Designing a minibinder for an Actinomycetota transcriptional regulator

Our target is a transcriptional regulator from an Actinomycetota bacterium, or possibly one domain of it.

Target sequence: MSDEYIKSLARLRGLRLAAGMTLKQVEIKSRGNWKSVVVGSYERGTRHLSLLKAVELCEFYGADISALGQFGESEVSQALVLDLRQLSKLRELPDEIVTITNRLASRITSKRGDRNGTVLSLRELDIETLEVGLGRSTGEVLELLKRRGLLLIERGLPLSH

Starting binder, 93 residues: SLLEEFREIKRQGAELSGEDGLSESAALDVLLTMADQVNEERNGPGDDNALPVLEDPEFIRAAMAAFLSEGFSEEEIARLFRRAKAALRAARQ

Predicted complex (target, then binder):
């Protein structure tokens, strides 16, 4: 787990405590939608917390996902969209991230037969390829793409700004 | 009762592990969750000091009964308590 992910879990616990809720009260007030063991295990980091579940739990506490810091940036959504125009603008830079991402995008568009698109939807296997190619976790890959302006965010999954 | 609460949390932990029975890591989650719940019931959710709960004879007896029924040995349960105490001490650092 990344250090940012661990910090986000500490912030998640902080949201519950700020709401004045025990683990038992979270279970009761959510009418069983959030079990005390599940929330406790999320906070301790023994159970993986997906971005979708993190958003839902933050909403239960009355908070935005940004309250967890960079958590949303460390978790892969169901679909990610690359900005191919921005990627093309950056292709001349001596930048490992740009180089590897450009190579992947070229292979995907070639296989799909869509060479003139301005955006590229990434599947889970594509994201996994970036993880291996960059030697990074999912969250690190997303942050690197975001910092270069390469990642478009679909409605409903806000990034920290 | 404390024993009934332990059985419920233990059942939730078994569902999380996805294994037949309760794994050692899931059992640690159960123990820590129960200690937190007892502590929060006694002292409120703002109290992060659940260590005294792990030393409470009633809590220990309930934990022993629950984990022995899952096939844990007394030595394995003692190790779970040592790991739980270590985790709570590290969280306070």
């Amino acid at each position: 787990m990344s250090d940012e992910y661990i910090k986000s879990l500490a912030r998640l616990r902080g949201l519950r405590l700020a709401a004045g809720m025990t683990l038992k009260q979270v279970e009761i007030k959510s009418r069983g939608n959030w079990k005390s063991v599940v929330v406790g295990s999320y906070e301790r980091g023994t159970r993986h917390l997906s971005l979708l579940k993190a958003v839902e739990l933050c909403e239960f506490y009355g908070a935005d996902i940004s309250a967890l810091g960079q958590f949303g940036e460390s978790e892969v959504s169901q679909a990610l969209v690359l900005d191919l125009r921005q990627l093309s603008k950056l292709r001349e830079l001596p930048d490992e991230i740009v180089t590897i991402t450009n190579r992947l995008a070229s292979r995907i568009t070639s296989k799909r037969g869509d060479r003139n698109g301005t955006v590229l939807s990434l599947r889970e296997l594509d994201i996994e390829t970036l993880e291996v190619g960059l030697g990074r976790s999912t969250g690190e890959v997303l942050e690197l793409l975001k910092r270069r302006g390469l990642l478009l965010i679909e409605r409903g999954l806000p990034l920290s700004h | 009762s404390l024993l009934e609460e332990f059985r419920e949390i233990k059942r939730q932990g078994a569902e999380l592990s996805g294994e037949d029975g309760l794994s050692e890591s899931a059992a640690l989650d159960v123990l820590l969750t129960m200690a937190d719940q007892v502590n929060e019931e006694r002292n409120g959710p703002g109290d992060d000091n659940a260590l005294p709960v792990l030393e409470d004879p009633e809590f220990i007896r309930a934990a022993m009964a629950a984990f022995l029924s899952e096939g844990f040995s007394e030595e394995e349960i003692a190790r779970l308590f040592r790991r739980a105490k270590a985790a709570l001490r590290a969280a306070r650092q």

The site is mostly helical. The target offers positive charges at Arg13, Arg16, Lys24 and Arg44, and nonpolar surface at Leu17, Leu23, Val37 and Val38. The binder meets it with its first two helices and the loop that follows. Nothing here is measured: every structure and every effect is a prediction. Each round makes one substitution in the parent sequence, the best design so far.

Round 1. We begin in the binder's first helix with Glu8 to Lys. Glu8 lies near a like charge, the target's Glu27. If we make this substitution, the binder is predicted to bind about as strongly, so the parent stays. Lys8 forms a salt bridge with Glu27, but the binder's Gln12 loses a hydrogen bond to the target's Val37 backbone, perhaps cancelling the gain.

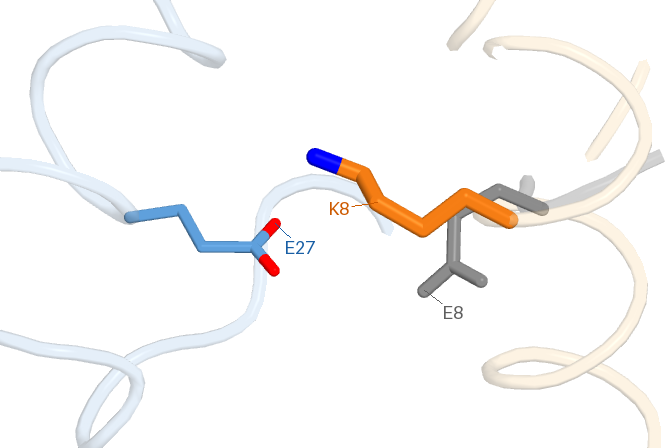
Glu8 to Lys beside the target's Glu27, with the old side chain gray, the new one orange and target residues blue. Dashes in these pictures mark polar contacts in a single prediction; the text follows the consensus of the predictions, so the two can differ.

Round 2. In the second helix we change Gln37, which hydrogen-bonds to the target's Ser36, to Met. Carrying Met37, the binder is expected to attach more firmly, and we keep it. Methionine settles against the target's Leu23 and Lys24. A flexible, nonpolar chain probably suits the leucine and the lysine's hydrocarbon stem better than an amide does.

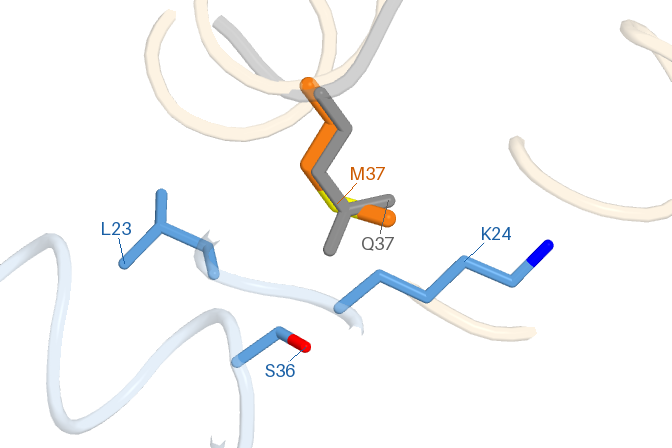
Gln37 to Met, with the target's Leu23, Lys24 and Ser36.

Round 3. Now take Asp47 to Trp in the binder's loop, where the aspartate only grazes the target's Arg13. With this substitution, predicted binding comes out weaker than for the parent sequence, and we discard it. The tryptophan finds no lasting contact, so it may simply leave a large ring exposed.

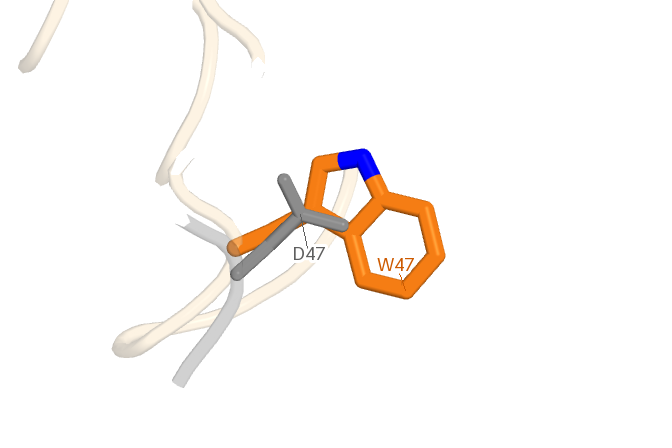
Asp47 to Trp, with no target residue close enough to draw.

Round 4. We change Glu40 to Gly in the second helix. The glutamate pairs with the target's Arg16, rests against Thr22 and hydrogen-bonds to the Leu23 backbone. Next to the parent sequence, this variant is predicted to bind about equally well, and the parent stands. Glycine only brushes Thr22, but the binder's Asp36 turns from the target's Arg44 to Arg13 and Arg16, which may compensate.

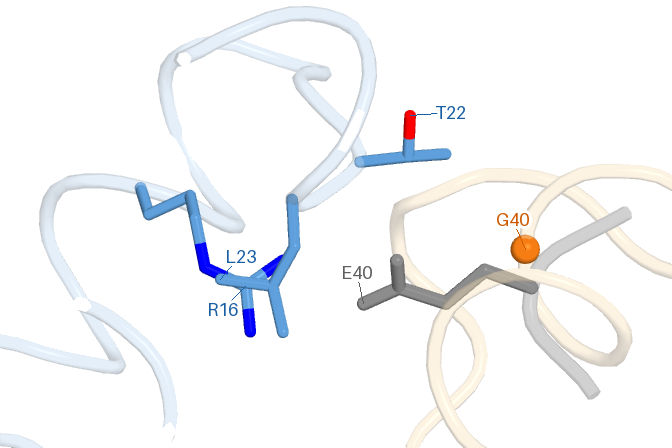
Glu40 to Gly, with the target's Arg16, Thr22 and Leu23.

Round 5. Next comes Glu5 to Trp in the first helix, where the glutamate has a salt bridge with the target's Lys24. If we put tryptophan here, binding should be about as strong in the model, so we keep Glu5. The ring lies against Lys24, plausibly trading charge attraction for packing.

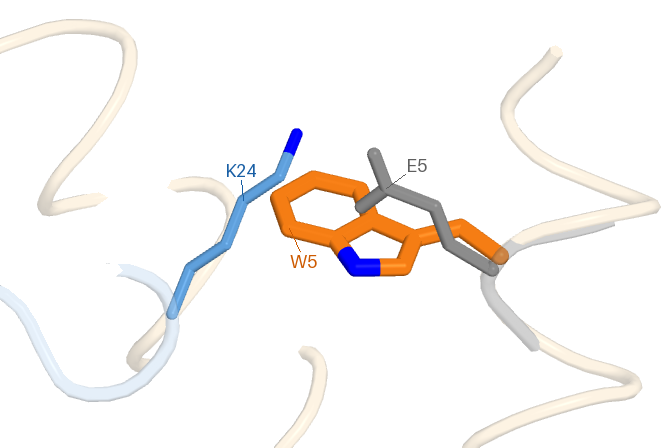
Glu5 to Trp beside the target's Lys24, with the old binder laid onto the new pose.

Round 6. We try Asp36 to Glu in the second helix, where the aspartate pairs with the target's Arg44. Carrying Glu36, the binder is predicted to hold more firmly, and this becomes the parent sequence. Glu36 bridges the target's Arg13 and Arg16 and touches Leu23. The extra reach apparently outweighs both the nearness of the target's Glu43 and the loss of a salt bridge between the binder's Asp48 and Arg13.

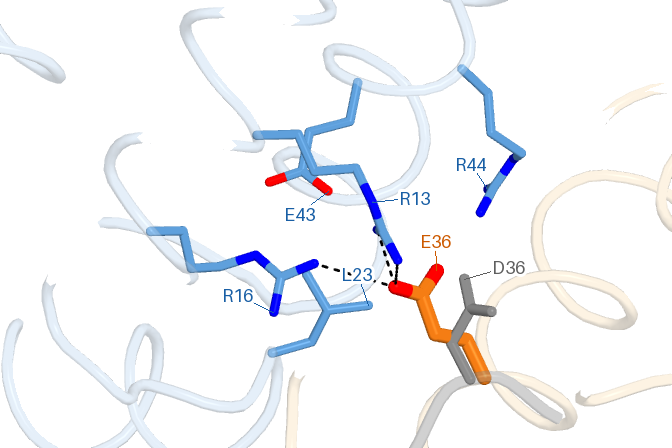
Asp36 to Glu, with the target's Arg13, Arg16, Leu23, Glu43 and Arg44.

Round 7. We move to the fifth helix for Ala86 to Glu; the alanine has no stable contact with the target. With Glu86, computed binding comes out about equal, leaving the parent unchanged. The glutamate makes no stable contact either.

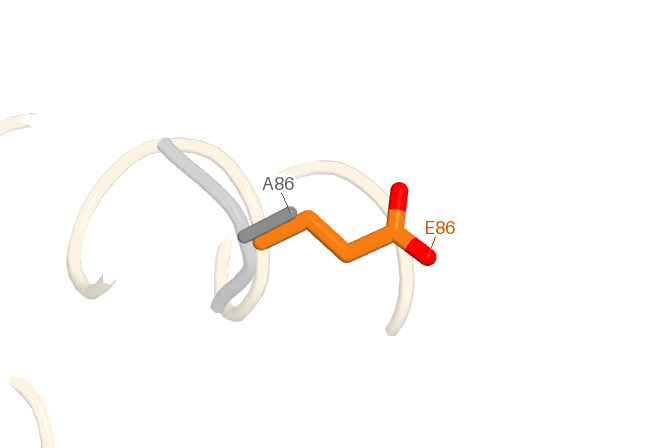
Ala86 to Glu, with no target residue close enough to draw.

Round 8. Here we change Glu36 to Leu, replacing the partner of the target's Arg13, Arg16 and Leu23. Next to the parent sequence, this variant is predicted to bind far worse, and we drop it. Leucine only skims the target's Arg44. The binder's loop picks up contacts with Arg13, but these seem a poor replacement for a negative charge between the arginines.

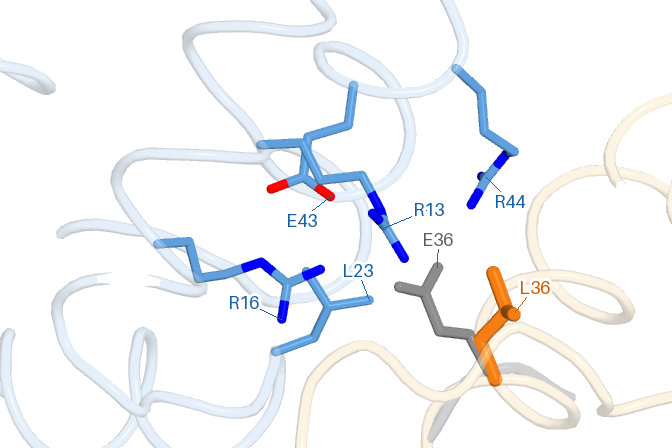
Glu36 to Leu, with the target's Arg13, Arg16, Leu23, Glu43 and Arg44.

Round 9. We take Glu40 to Ser; the glutamate still engages the target's Arg16, Thr22 and Leu23 backbone. If serine goes in, the binder is expected to bind less strongly, so Glu40 stays. Serine retains only Thr22, and the binder's Met37 slips off Leu23. Why was glycine tolerated? Perhaps because Asp36 could then newly take up the arginines, whereas Glu36 already holds them.

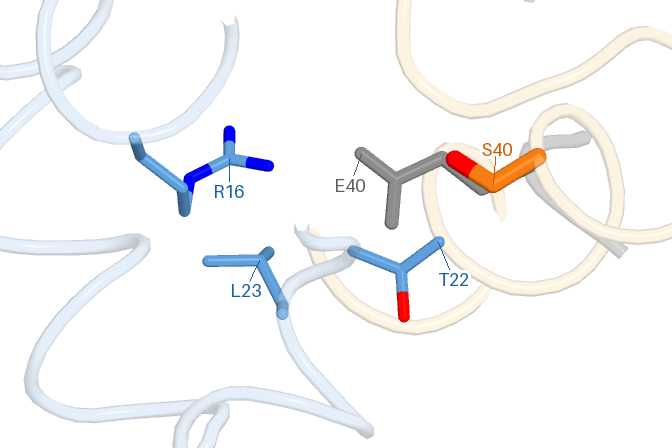
Glu40 to Ser, with the target's Arg16, Thr22 and Leu23.

Round 10. Glu40 to Gln tests those same contacts with a neutral side chain of similar size. Carrying Gln40, the binder is predicted to attach less firmly, and we set it aside. Glutamine keeps the target's Thr22 and the backbone hydrogen bond but loses the Arg16 salt bridge, and Met37 again leaves Leu23. In this parent, the charge seems to matter.

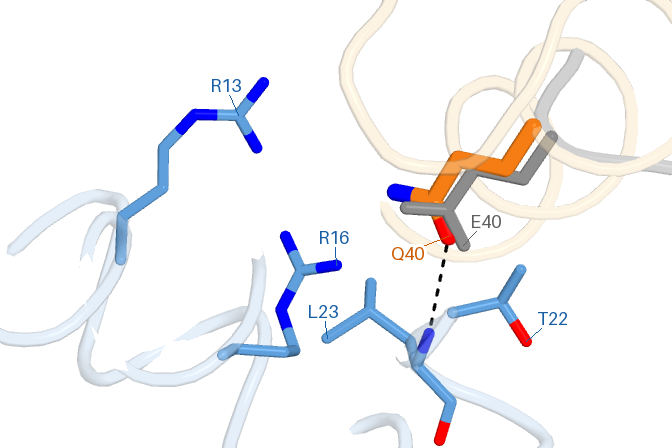
Glu40 to Gln, with the target's Arg13, Arg16, Thr22 and Leu23.

Round 11. In the binder's loop we change Gly46, which lightly brushes the target's Leu17, to Thr. With Thr46, modelled binding comes out stronger, and we carry it forward. Its backbone hydrogen-bonds to the target's Arg13, while the neighboring Asp47 now pairs with Arg13 and touches Leu17. Threonine is less flexible than glycine and may steady the loop against the target.

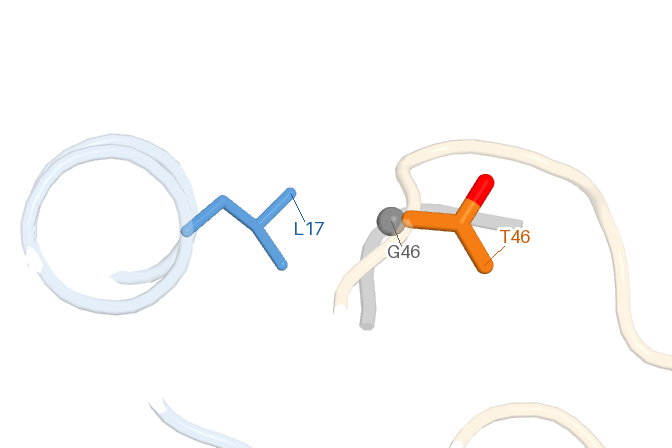
Gly46 to Thr, with the target's Leu17.

Round 12. We try Glu36 to Asp, shortening the side chain that meets the target's Arg13, Arg16 and Leu23. Next to the parent sequence, this variant is predicted to bind worse, so Glu36 remains. Aspartate falls back on the target's Arg44. It can reach the other arginines, as round 4 shows, but apparently does so less readily while Glu40 is present.

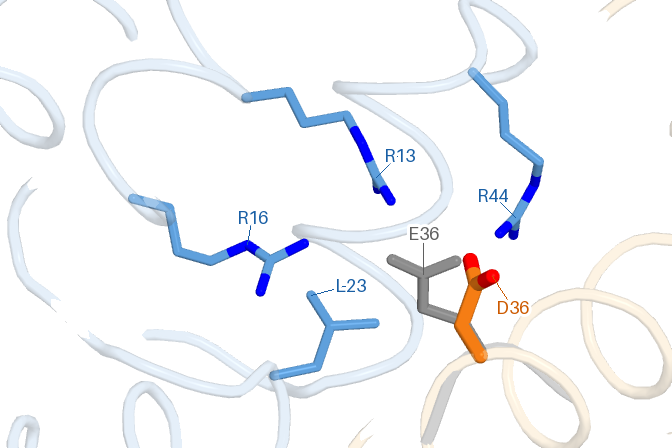
Glu36 to Asp, with the target's Arg13, Arg16, Leu23 and Arg44.

Round 13. In the second helix we change Leu32, which rests against the target's Arg44, to Trp. If we enlarge this residue, the binder is expected to bind less strongly, and we keep leucine. Tryptophan still touches Arg44, but the binder's Glu36 abandons Arg13, Arg16 and Leu23 for Arg44. The added bulk may disturb its placement.

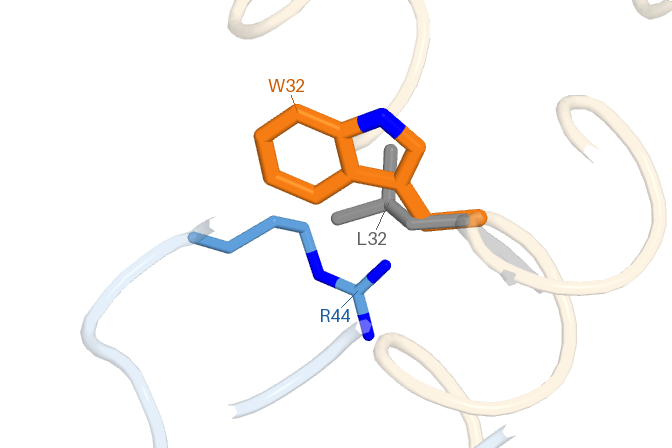
Leu32 to Trp, with the target's Arg44.

Round 14. Now consider Glu5 to Gln, at the salt bridge with the target's Lys24. Carrying Gln5, the binder is predicted to attach far less firmly, so the parent stands. Unlike glutamate or tryptophan, glutamine has no lasting hold on Lys24. The binder's Glu36 also switches to Arg44 again. Both losses may contribute, though the contacts do not explain that distant shift.

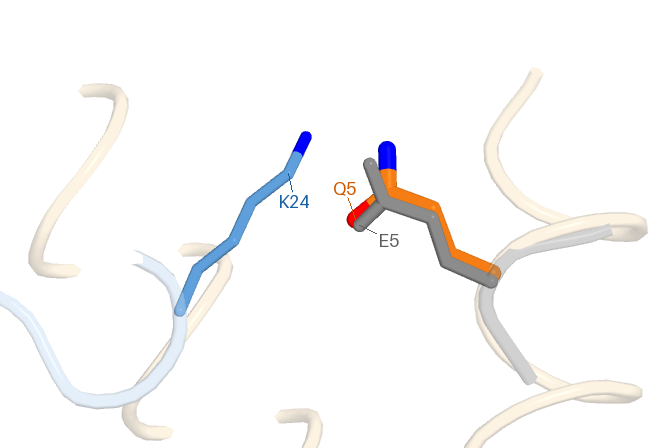
Glu5 to Gln, with the target's Lys24.

Round 15. We revisit Asp47 to Trp, with the aspartate now paired with the target's Arg13 and touching Leu17. With Trp47, predicted binding comes out stronger than for the parent sequence, and we adopt it. The ring lies across the target's Arg13, Gly14 and Leu17, a good setting for a flat aromatic group. Since round 3 the parent has gained Glu36 and Thr46; the latter plausibly positions the loop, though no variant isolates its role here.

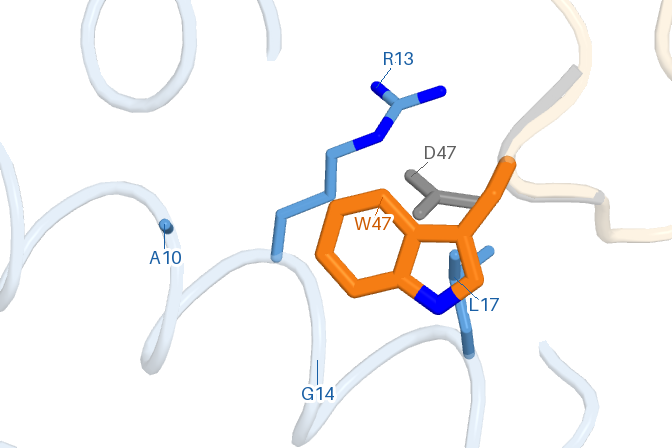
Asp47 to Trp, with the target's Ala10, Arg13, Gly14 and Leu17.

Round 16. We change Asp48 to Glu in the loop, where the aspartate just grazes the target's Arg13. Next to the parent sequence, this variant is predicted to bind about equally well, so Asp48 stays. Glutamate finds no stable contact, suggesting this position now contributes little.

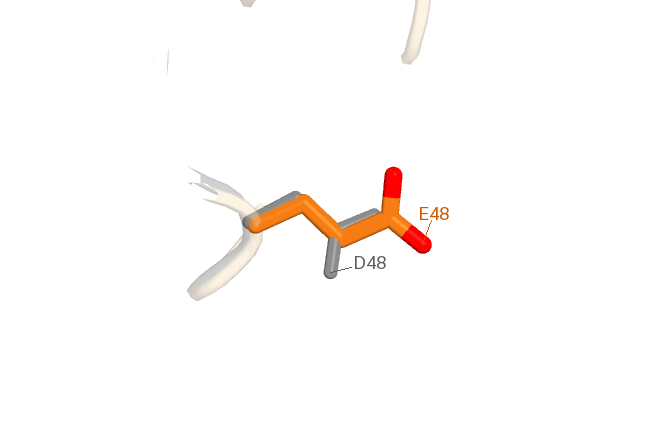
Asp48 to Glu, with no target residue close enough to draw.

The best design is the one from round 15, combining Asp36 to Glu, Gln37 to Met, Gly46 to Thr and Asp47 to Trp. It is predicted to bind far better than the starting binder, with a confidently modelled interface.

Final sequence: SLLEEFREIKRQGAELSGEDGLSESAALDVLLTMAEMVNEERNGPTWDNALPVLEDPEFIRAAMAAFLSEGFSEEEIARLFRRAKAALRAARQ

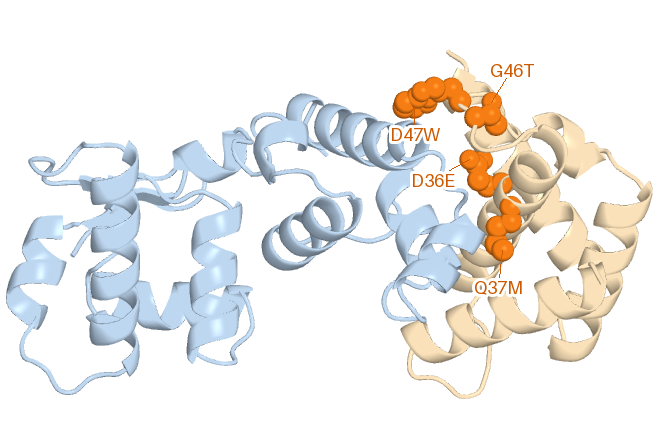
The final complex, with the target pale blue, the binder pale orange and side chains that differ from the start as orange spheres.

So what does this target want? The predictions favor glutamates at binder positions 36 and 40, facing the target's Arg13 and Arg16, and methionine at 37 against Leu23 and Lys24. They favor a residue at 5 that engages Lys24, and threonine at 46 with tryptophan at 47, covering the target's Arg13 to Leu17 patch.

Other binder contacts persist from the start, largely untested: Ile9, Gln12, Leu16 and Thr33 around the target's Val37 and Val38, Asp29 and Leu32 at Arg44, and Pro45 against Gly20 to Thr22. The substitutions tried at 8, 48 and 86 make little predicted difference.

The predictions argue against shortening or neutralizing Glu36, removing the charge at 40 once Glu36 is present, glutamine at 5 and tryptophan at 32. They favor tryptophan at 47 only when the loop brings it onto the target.